A histidine on a strand of the target, a dihydrofolate reductase from Pseudomonadota, offered a binder both a ring to lean against and a backbone to pair with. A designed minibinder started out alongside it. All structures and binding effects described here came from computation, not experiment.

Target sequence: MEVIMIAAMAQNRVIGNKNDIPWRIKEDFQHFQQHTIGHPIIMGRNTFKSLPGHLKDREYIILTRFPISGYTCFESIKEALDYCHIKNYNKAFLIGGAKVYEEGLKHSDTILLTEIEKPFKGDTYFPEIPKTDWKLTEIVREYSEENDFNYSFNTYIKK

Starting binder: GNPNEKTRLDVIEEVLDLFPDIMKAIGIGDDYDLWSYITEEEDYWKVLVLLSYDGKLHEYTLYIPKRR

Predicted complex (target, then binder):
């Protein structure tokens, strides 16, 4: 099973501000859709509670000590990944927040990271990616005409 | 916060409650993705709704008054 962290971050590594995403890039949402559809998505409780969407054909797996009725819940990434393995999933996606990404570095095979070439104000950050453990293997450069900034879809593979 | 004003979570709930009936009425049911970008303005919430179904992305802008 491939374990994938998927995120978007600003140039200053911001991923959120007060449970909000400070940028609006529809192509990043489409990138997220294309990769995650048909696969389980693993998230922290705060990410789930503030999720501004409905995502079809994805099993929501919520990391929380306080189970939420009607949803698959575990206390740790390891337990969630063991469940995904037992279910015969080929891929599992870690979708945030910051604590899930920080712990996810030791569980993941791949990082799909949208890197925005503009700083944003925020209170939540993507963890530093250790260059000793991770190789940047693909960069797809894009320009957002609507927002007037550059961004890229970057792929990191665990060495 | 202000009990006479809608919060970001209130707006998320309104958006997510609005679309199931619409999608059922046009024959999509629950076979769609919805994502929203929510911007707080002075008197309203501006919501860019991205709605994906039938291999197409549809965009809507909603203006939701802050006052309840």

The binder's first strand paired with the target's backbone at P52 and H54, and its W35 nestled among the target's F29, L51, P52 and L55. Its first helix ran past target N19, D20 and S50 to G53, while its second and third strands faced the target helix bearing K26, F29, Q30 and Q33.

Every substitution was made in the binder, and each mutant was compared with the parent, the best design up to that point.

## Mutant 1: L34F+L50Y+S52N

Binder L34 paired with the backbone of target H54, L50 lay against target K26 and F29, and S52 hydrogen-bonded to target Q33. Computed binding went down sharply. The new residues kept those contacts, with F34 also reaching target P52 and G53, and Y50 target I25. Larger side chains may have strained the fit, but the contacts revealed no culprit.

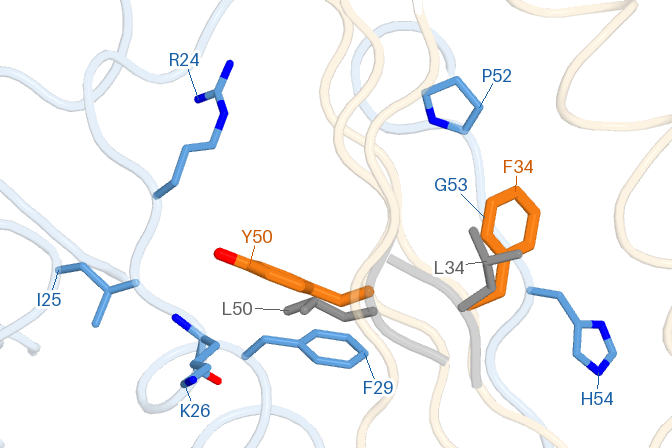
L34F and L50Y near target K26, F29, P52 and H54, with old side chains gray, new ones orange and target residues blue. Throughout, dashed lines are the polar contacts of just the one model drawn; some don't hold up in repeat predictions, and the text doesn't count them.

## Mutant 2: Y32W+L50Q+S52E

Binder Y32, in the loop before the first strand, rested against target H54 and hydrogen-bonded to it through its own backbone. L50 and S52 faced target K26, F29 and Q33. By the model, this mutant was far less likely to bind. It could not be placed reliably on the target, so its contacts were unknown.

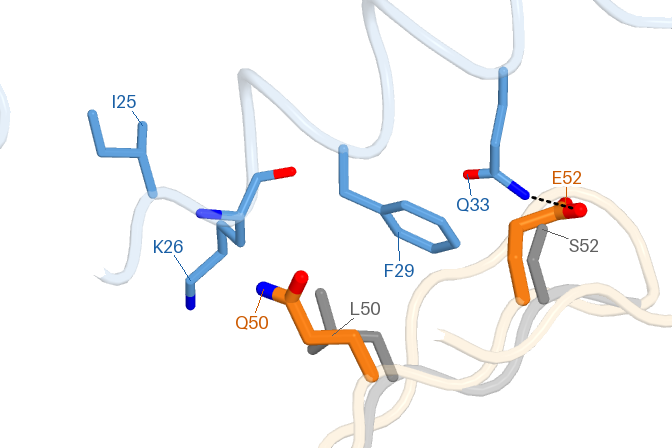
L50Q and S52E with target I25, K26, F29 and Q33.

## Mutant 3: D33E

On the first strand, D33 formed a salt bridge with target R58, touched L55, and hydrogen-bonded to Q33 and the K56 backbone. Predicted affinity was lower. Glutamate kept these partners, but binder Y32 lost its hydrogen bond to target H54. The extra methylene probably nudged the neighboring loop.

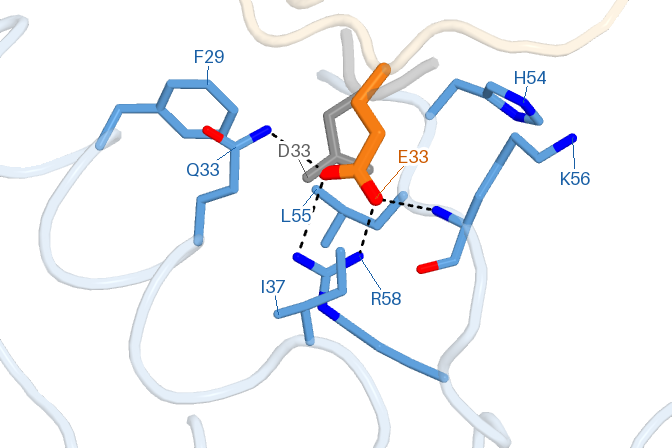
D33E among target Q33, L55, K56 and R58.

## Mutant 4: Y32N

This time the tyrosine lying against target H54 was replaced on its own. Computed binding fell steeply. Asparagine only grazed target H54 and K56, suggesting that a small amide could not stand in for the broad ring.

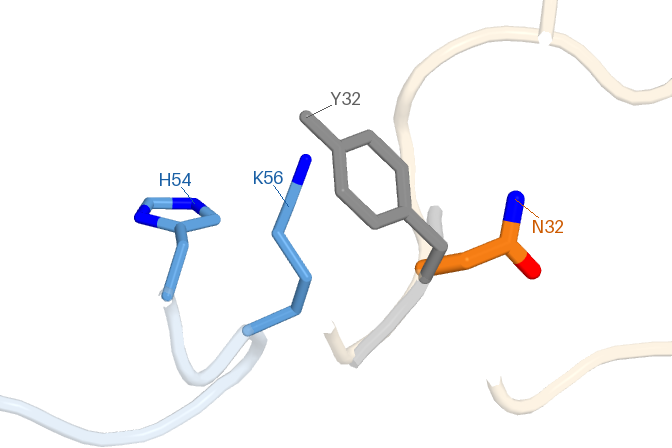
Y32N beside target H54 and K56.

## Mutant 5: D31W

The binder's loop residue D31 made a salt bridge with target K56, although it also sat near the like-charged target D57. Predicted affinity was much lower. Tryptophan settled against target H54 and K56, but the salt bridge was gone and binder Y32 lost its hold on H54. The new ring seemingly displaced its neighbor.

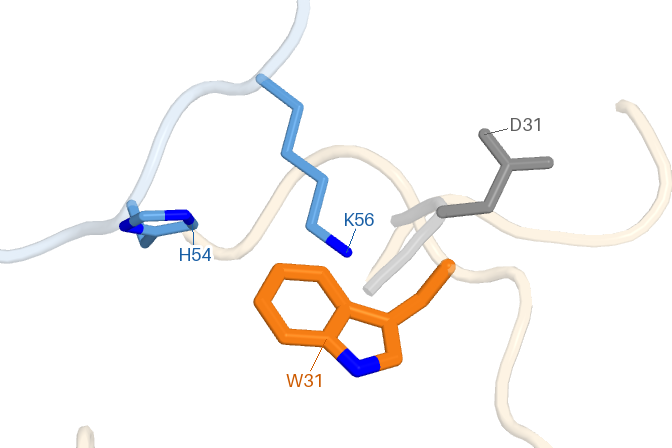
D31W near target H54 and K56, with the old binder laid onto the new pose.

## Mutant 6: K46E

K46, on the binder's second strand, had no lasting contact with the target. Computed binding went up, and this mutant became the parent. E46 formed a salt bridge with target R24, and binder W35 now reached target G53. Reversing the charge probably turned repulsion from the arginine into attraction.

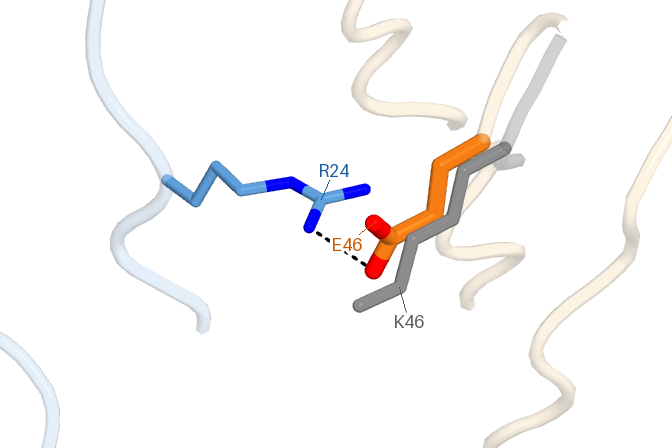
K46E with target R24.

## Mutant 7: Y32Q

Glutamine, longer than asparagine, replaced the tyrosine against target H54. The model rated this mutant less likely to bind. Q32 hardly reached the histidine, and binder D31 lost its salt bridge to target K56. The tyrosine apparently helped seat the whole loop.

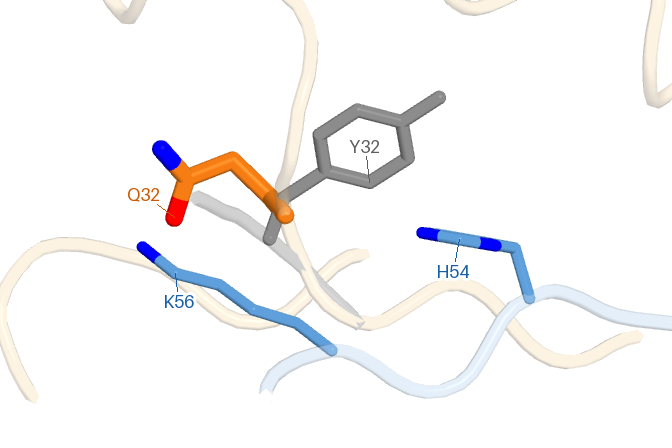
Y32Q beside target H54 and K56.

## Mutant 8: D17E

D17, in the binder's first helix, did not engage the target. Predicted affinity stayed about level, and the parent was kept. Glutamate carried the same charge and likewise found no partner.

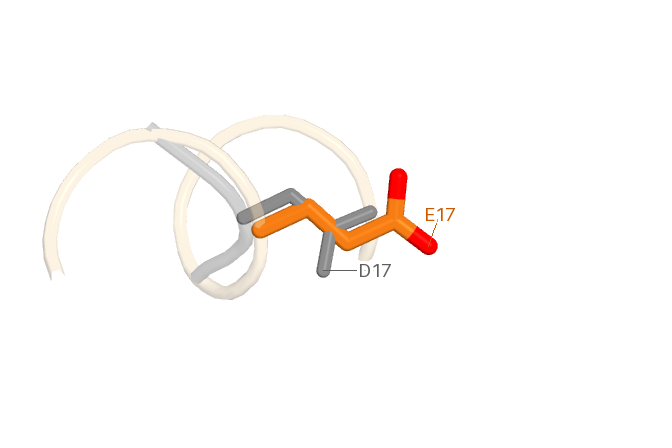
D17E, with no target residue close enough to draw.

## Mutant 9: S36M

On the first strand, S36 hydrogen-bonded to the backbone of target P52 through both its backbone and its side chain. Computed binding was essentially unchanged, so the parent remained. Methionine kept the backbone pairing and traded the hydroxyl's bond for contact with the proline, apparently an even exchange.

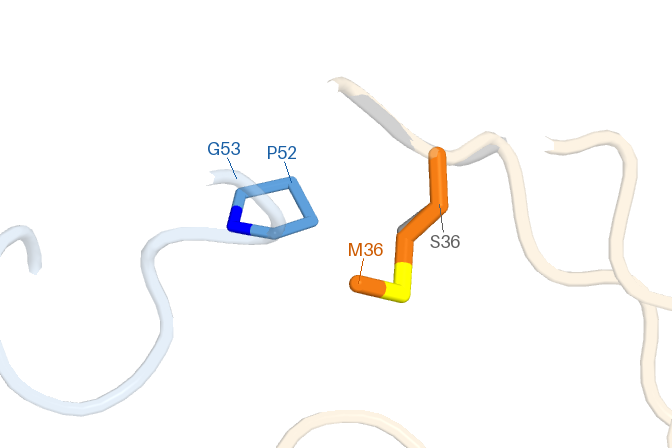
S36M next to target P52 and G53.

## Mutant 10: S36M+Y44V+L57E

Here the replacement of S36, beside target P52, came with two others. Binder Y44 made no regular target contact, and L57, on the third strand, touched target F29 and Q30 in this parent. Predicted affinity was higher, and all three substitutions were carried forward.

M36 lay against target P52, V44 stayed clear, and E57 hydrogen-bonded to target Q30. Binder D30 and Y32 also gained backbone hydrogen bonds to target H54 and K56, respectively. Since S36M alone had been neutral, the gain probably needed Y44V, L57E or both.

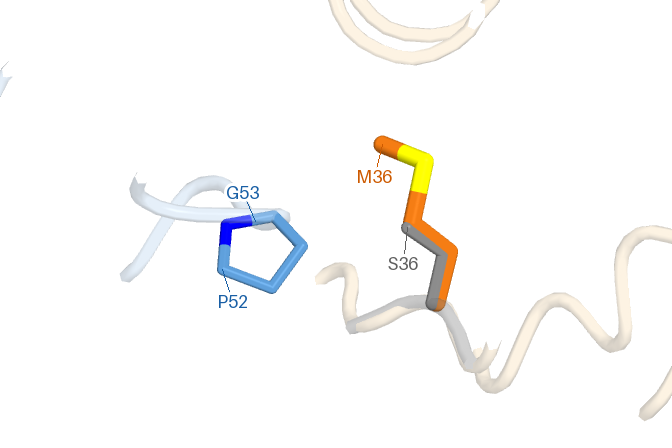
S36M, one of this mutant's substitutions, with target P52 and G53.

## Mutant 11: L9T+Y32N+D33L

In the binder's first helix, L9 only brushed target K49. Y32 held target H54 and K56, and D33 linked target Q33, K56 and R58. The mutant was much less likely to bind, by the model, and no dependable pose emerged. Y32N had already been costly alone, and leucine could not reproduce aspartate's polar bonds, though each substitution's share was unknown.

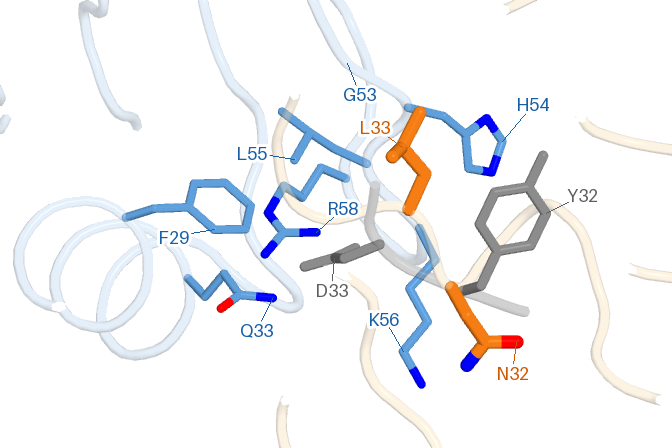
D33L and Y32N near target Q33, H54, K56 and R58, with the mutant laid onto the earlier design's pose.

## Mutant 12: L16R+Y32I+Y37F

Binder L16 touched target G53, and Y32 held target H54 and K56. Y37, on the first strand, lay along target W23, R24 and I25 and hydrogen-bonded to the I25 backbone. Computed binding dropped substantially.

R16 gained a hydrogen bond to the backbone of target L51, but I32 scarcely met H54, and F37, lacking a hydroxyl, lost the bond to I25. Losing either tyrosine could have contributed.

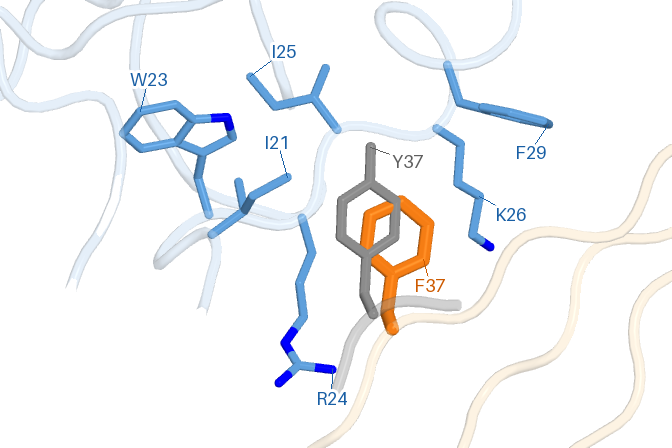
Y37F near target W23, R24, I25 and K26.

## Mutant 13: P3S

P3 sat in the binder's N-terminal loop, with no target partner. The model found it about as likely to bind with serine there, and the parent stood. S3 also stayed out of the interface.

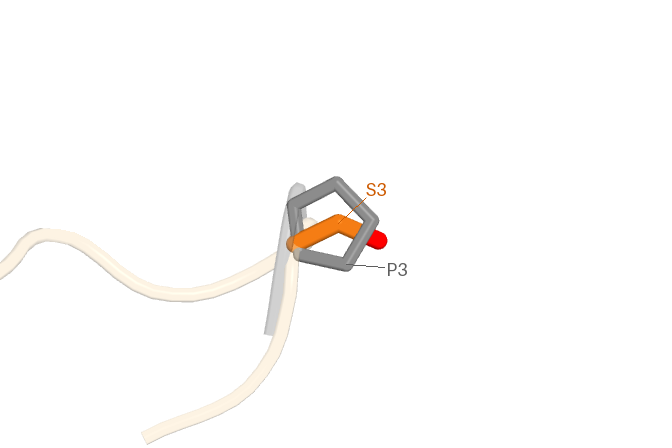
P3S, with no target residue within drawing range.

## Mutant 14: N2R

The adjacent N2 was similarly free of the target. Predicted affinity held about steady, leaving the parent in place. The added positive charge found nothing to pair with.

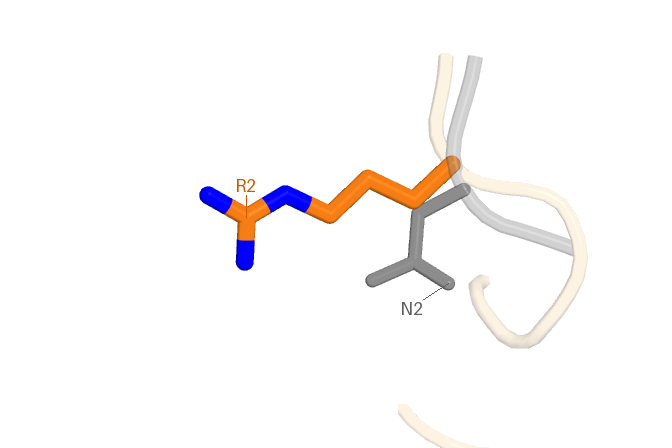
N2R, with no target residue near enough to show.

## Mutant 15: P20R

P20, in the binder's first helix, had no persistent target contact. Computed binding rose, making this the new parent. R20 had none either, so the contacts did not explain the gain. Proline lacks the backbone NH used in helical hydrogen bonds, and removing it may have steadied the helix.

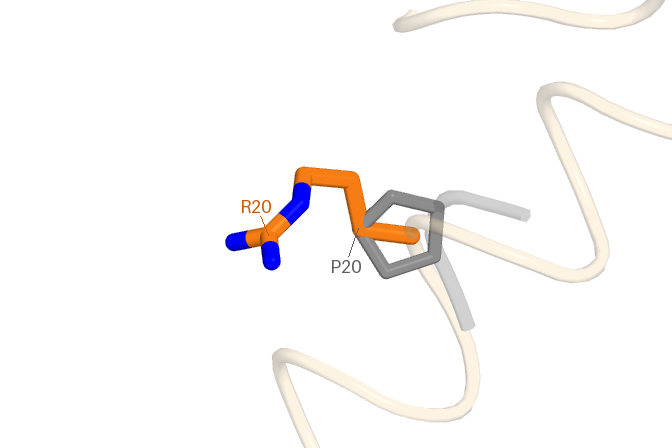
P20R, with no target residue close enough to appear.

## Mutant 16: I12F

From the first helix, I12 rested against target P52. Predicted affinity was far lower. Phenylalanine reached target L51 as well, but binder L9, W35 and Y37 lost contacts with target S50, G53 and R24, respectively. The ring was probably too bulky for the space.

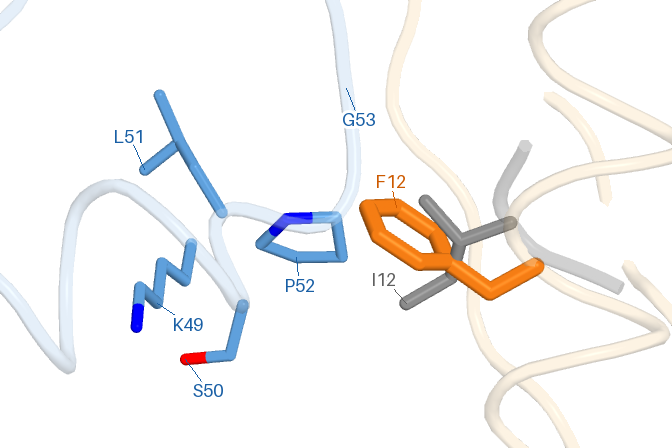
I12F beside target S50, L51, P52 and G53.

## Mutant 17: Y37K+E46S+E59D

Binder Y37 lay along target W23 to I25, and E46 now hydrogen-bonded through its backbone to target R24. E59, on the third strand, formed a salt bridge with target K26. Computed binding went down by a wide margin.

K37 found a salt bridge with target D20 but lost I25, S46 let go of R24, and D59 kept its bridge. The changes around target R24 were the likelier cause, though none was tested alone.

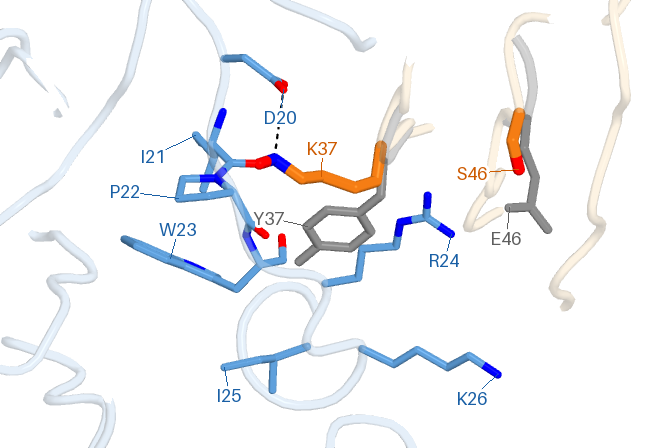
Y37K and E46S near target D20, W23, R24 and I25.

## Mutant 18: L50E

On the second strand, L50 covered target K26 and F29. With glutamate there, the model judged binding far less likely. E50 formed a salt bridge with target R24 but left K26 and F29, and binder Y32 lost its backbone pairing with target K56. A charge apparently could not replace leucine's nonpolar fit.

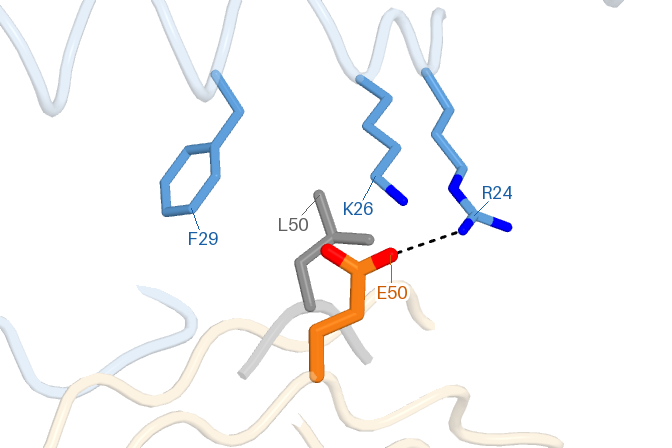
L50E with target R24, K26 and F29.

## What this target wants from a binder

The best design overall was mutant 15, carrying P20R+S36M+Y44V+K46E+L57E. Its predicted affinity was far higher than that of the starting binder, and its interface was modelled with confidence.

Final binder: GNPNEKTRLDVIEEVLDLFRDIMKAIGIGDDYDLWMYITEEEDVWEVLVLLSYDGKEHEYTLYIPKRR

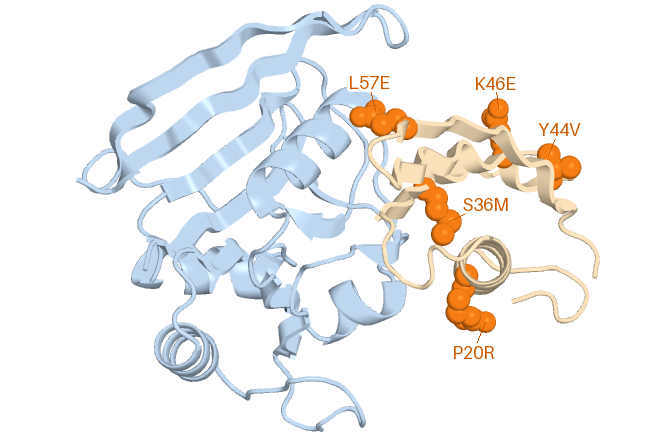
The final complex, with the target pale blue, the binder pale orange and side chains that differ from the start as orange spheres.

The predictions favored keeping the binder's first strand and the loop before it closely fitted to target P52 through K56. That meant tyrosine at binder position 32 against target H54, flanked by aspartates at 31 and 33 for target K56 and R58. Binder W35 beside target F29 and Y37 along target W23 to I25 completed this stretch, although W35 was never varied and Y37 never alone. Position 36 accepted serine or methionine.

Around that core, the model preferred moderately sized nonpolar side chains: isoleucine at binder 12 against target P52, and leucine at 50 against target K26 and F29. It favored glutamate over lysine at 46 near target R24, and arginine over proline at helical position 20. Binder glutamates at 57 and 59 met target Q30 and K26, though neither was tested alone.

The predictions argued against large rings at binder positions 12 and 31, amides at 32, a longer acid at 33 and a negative charge at 50. New contacts, even salt bridges, tended not to pay when they cost the existing fit.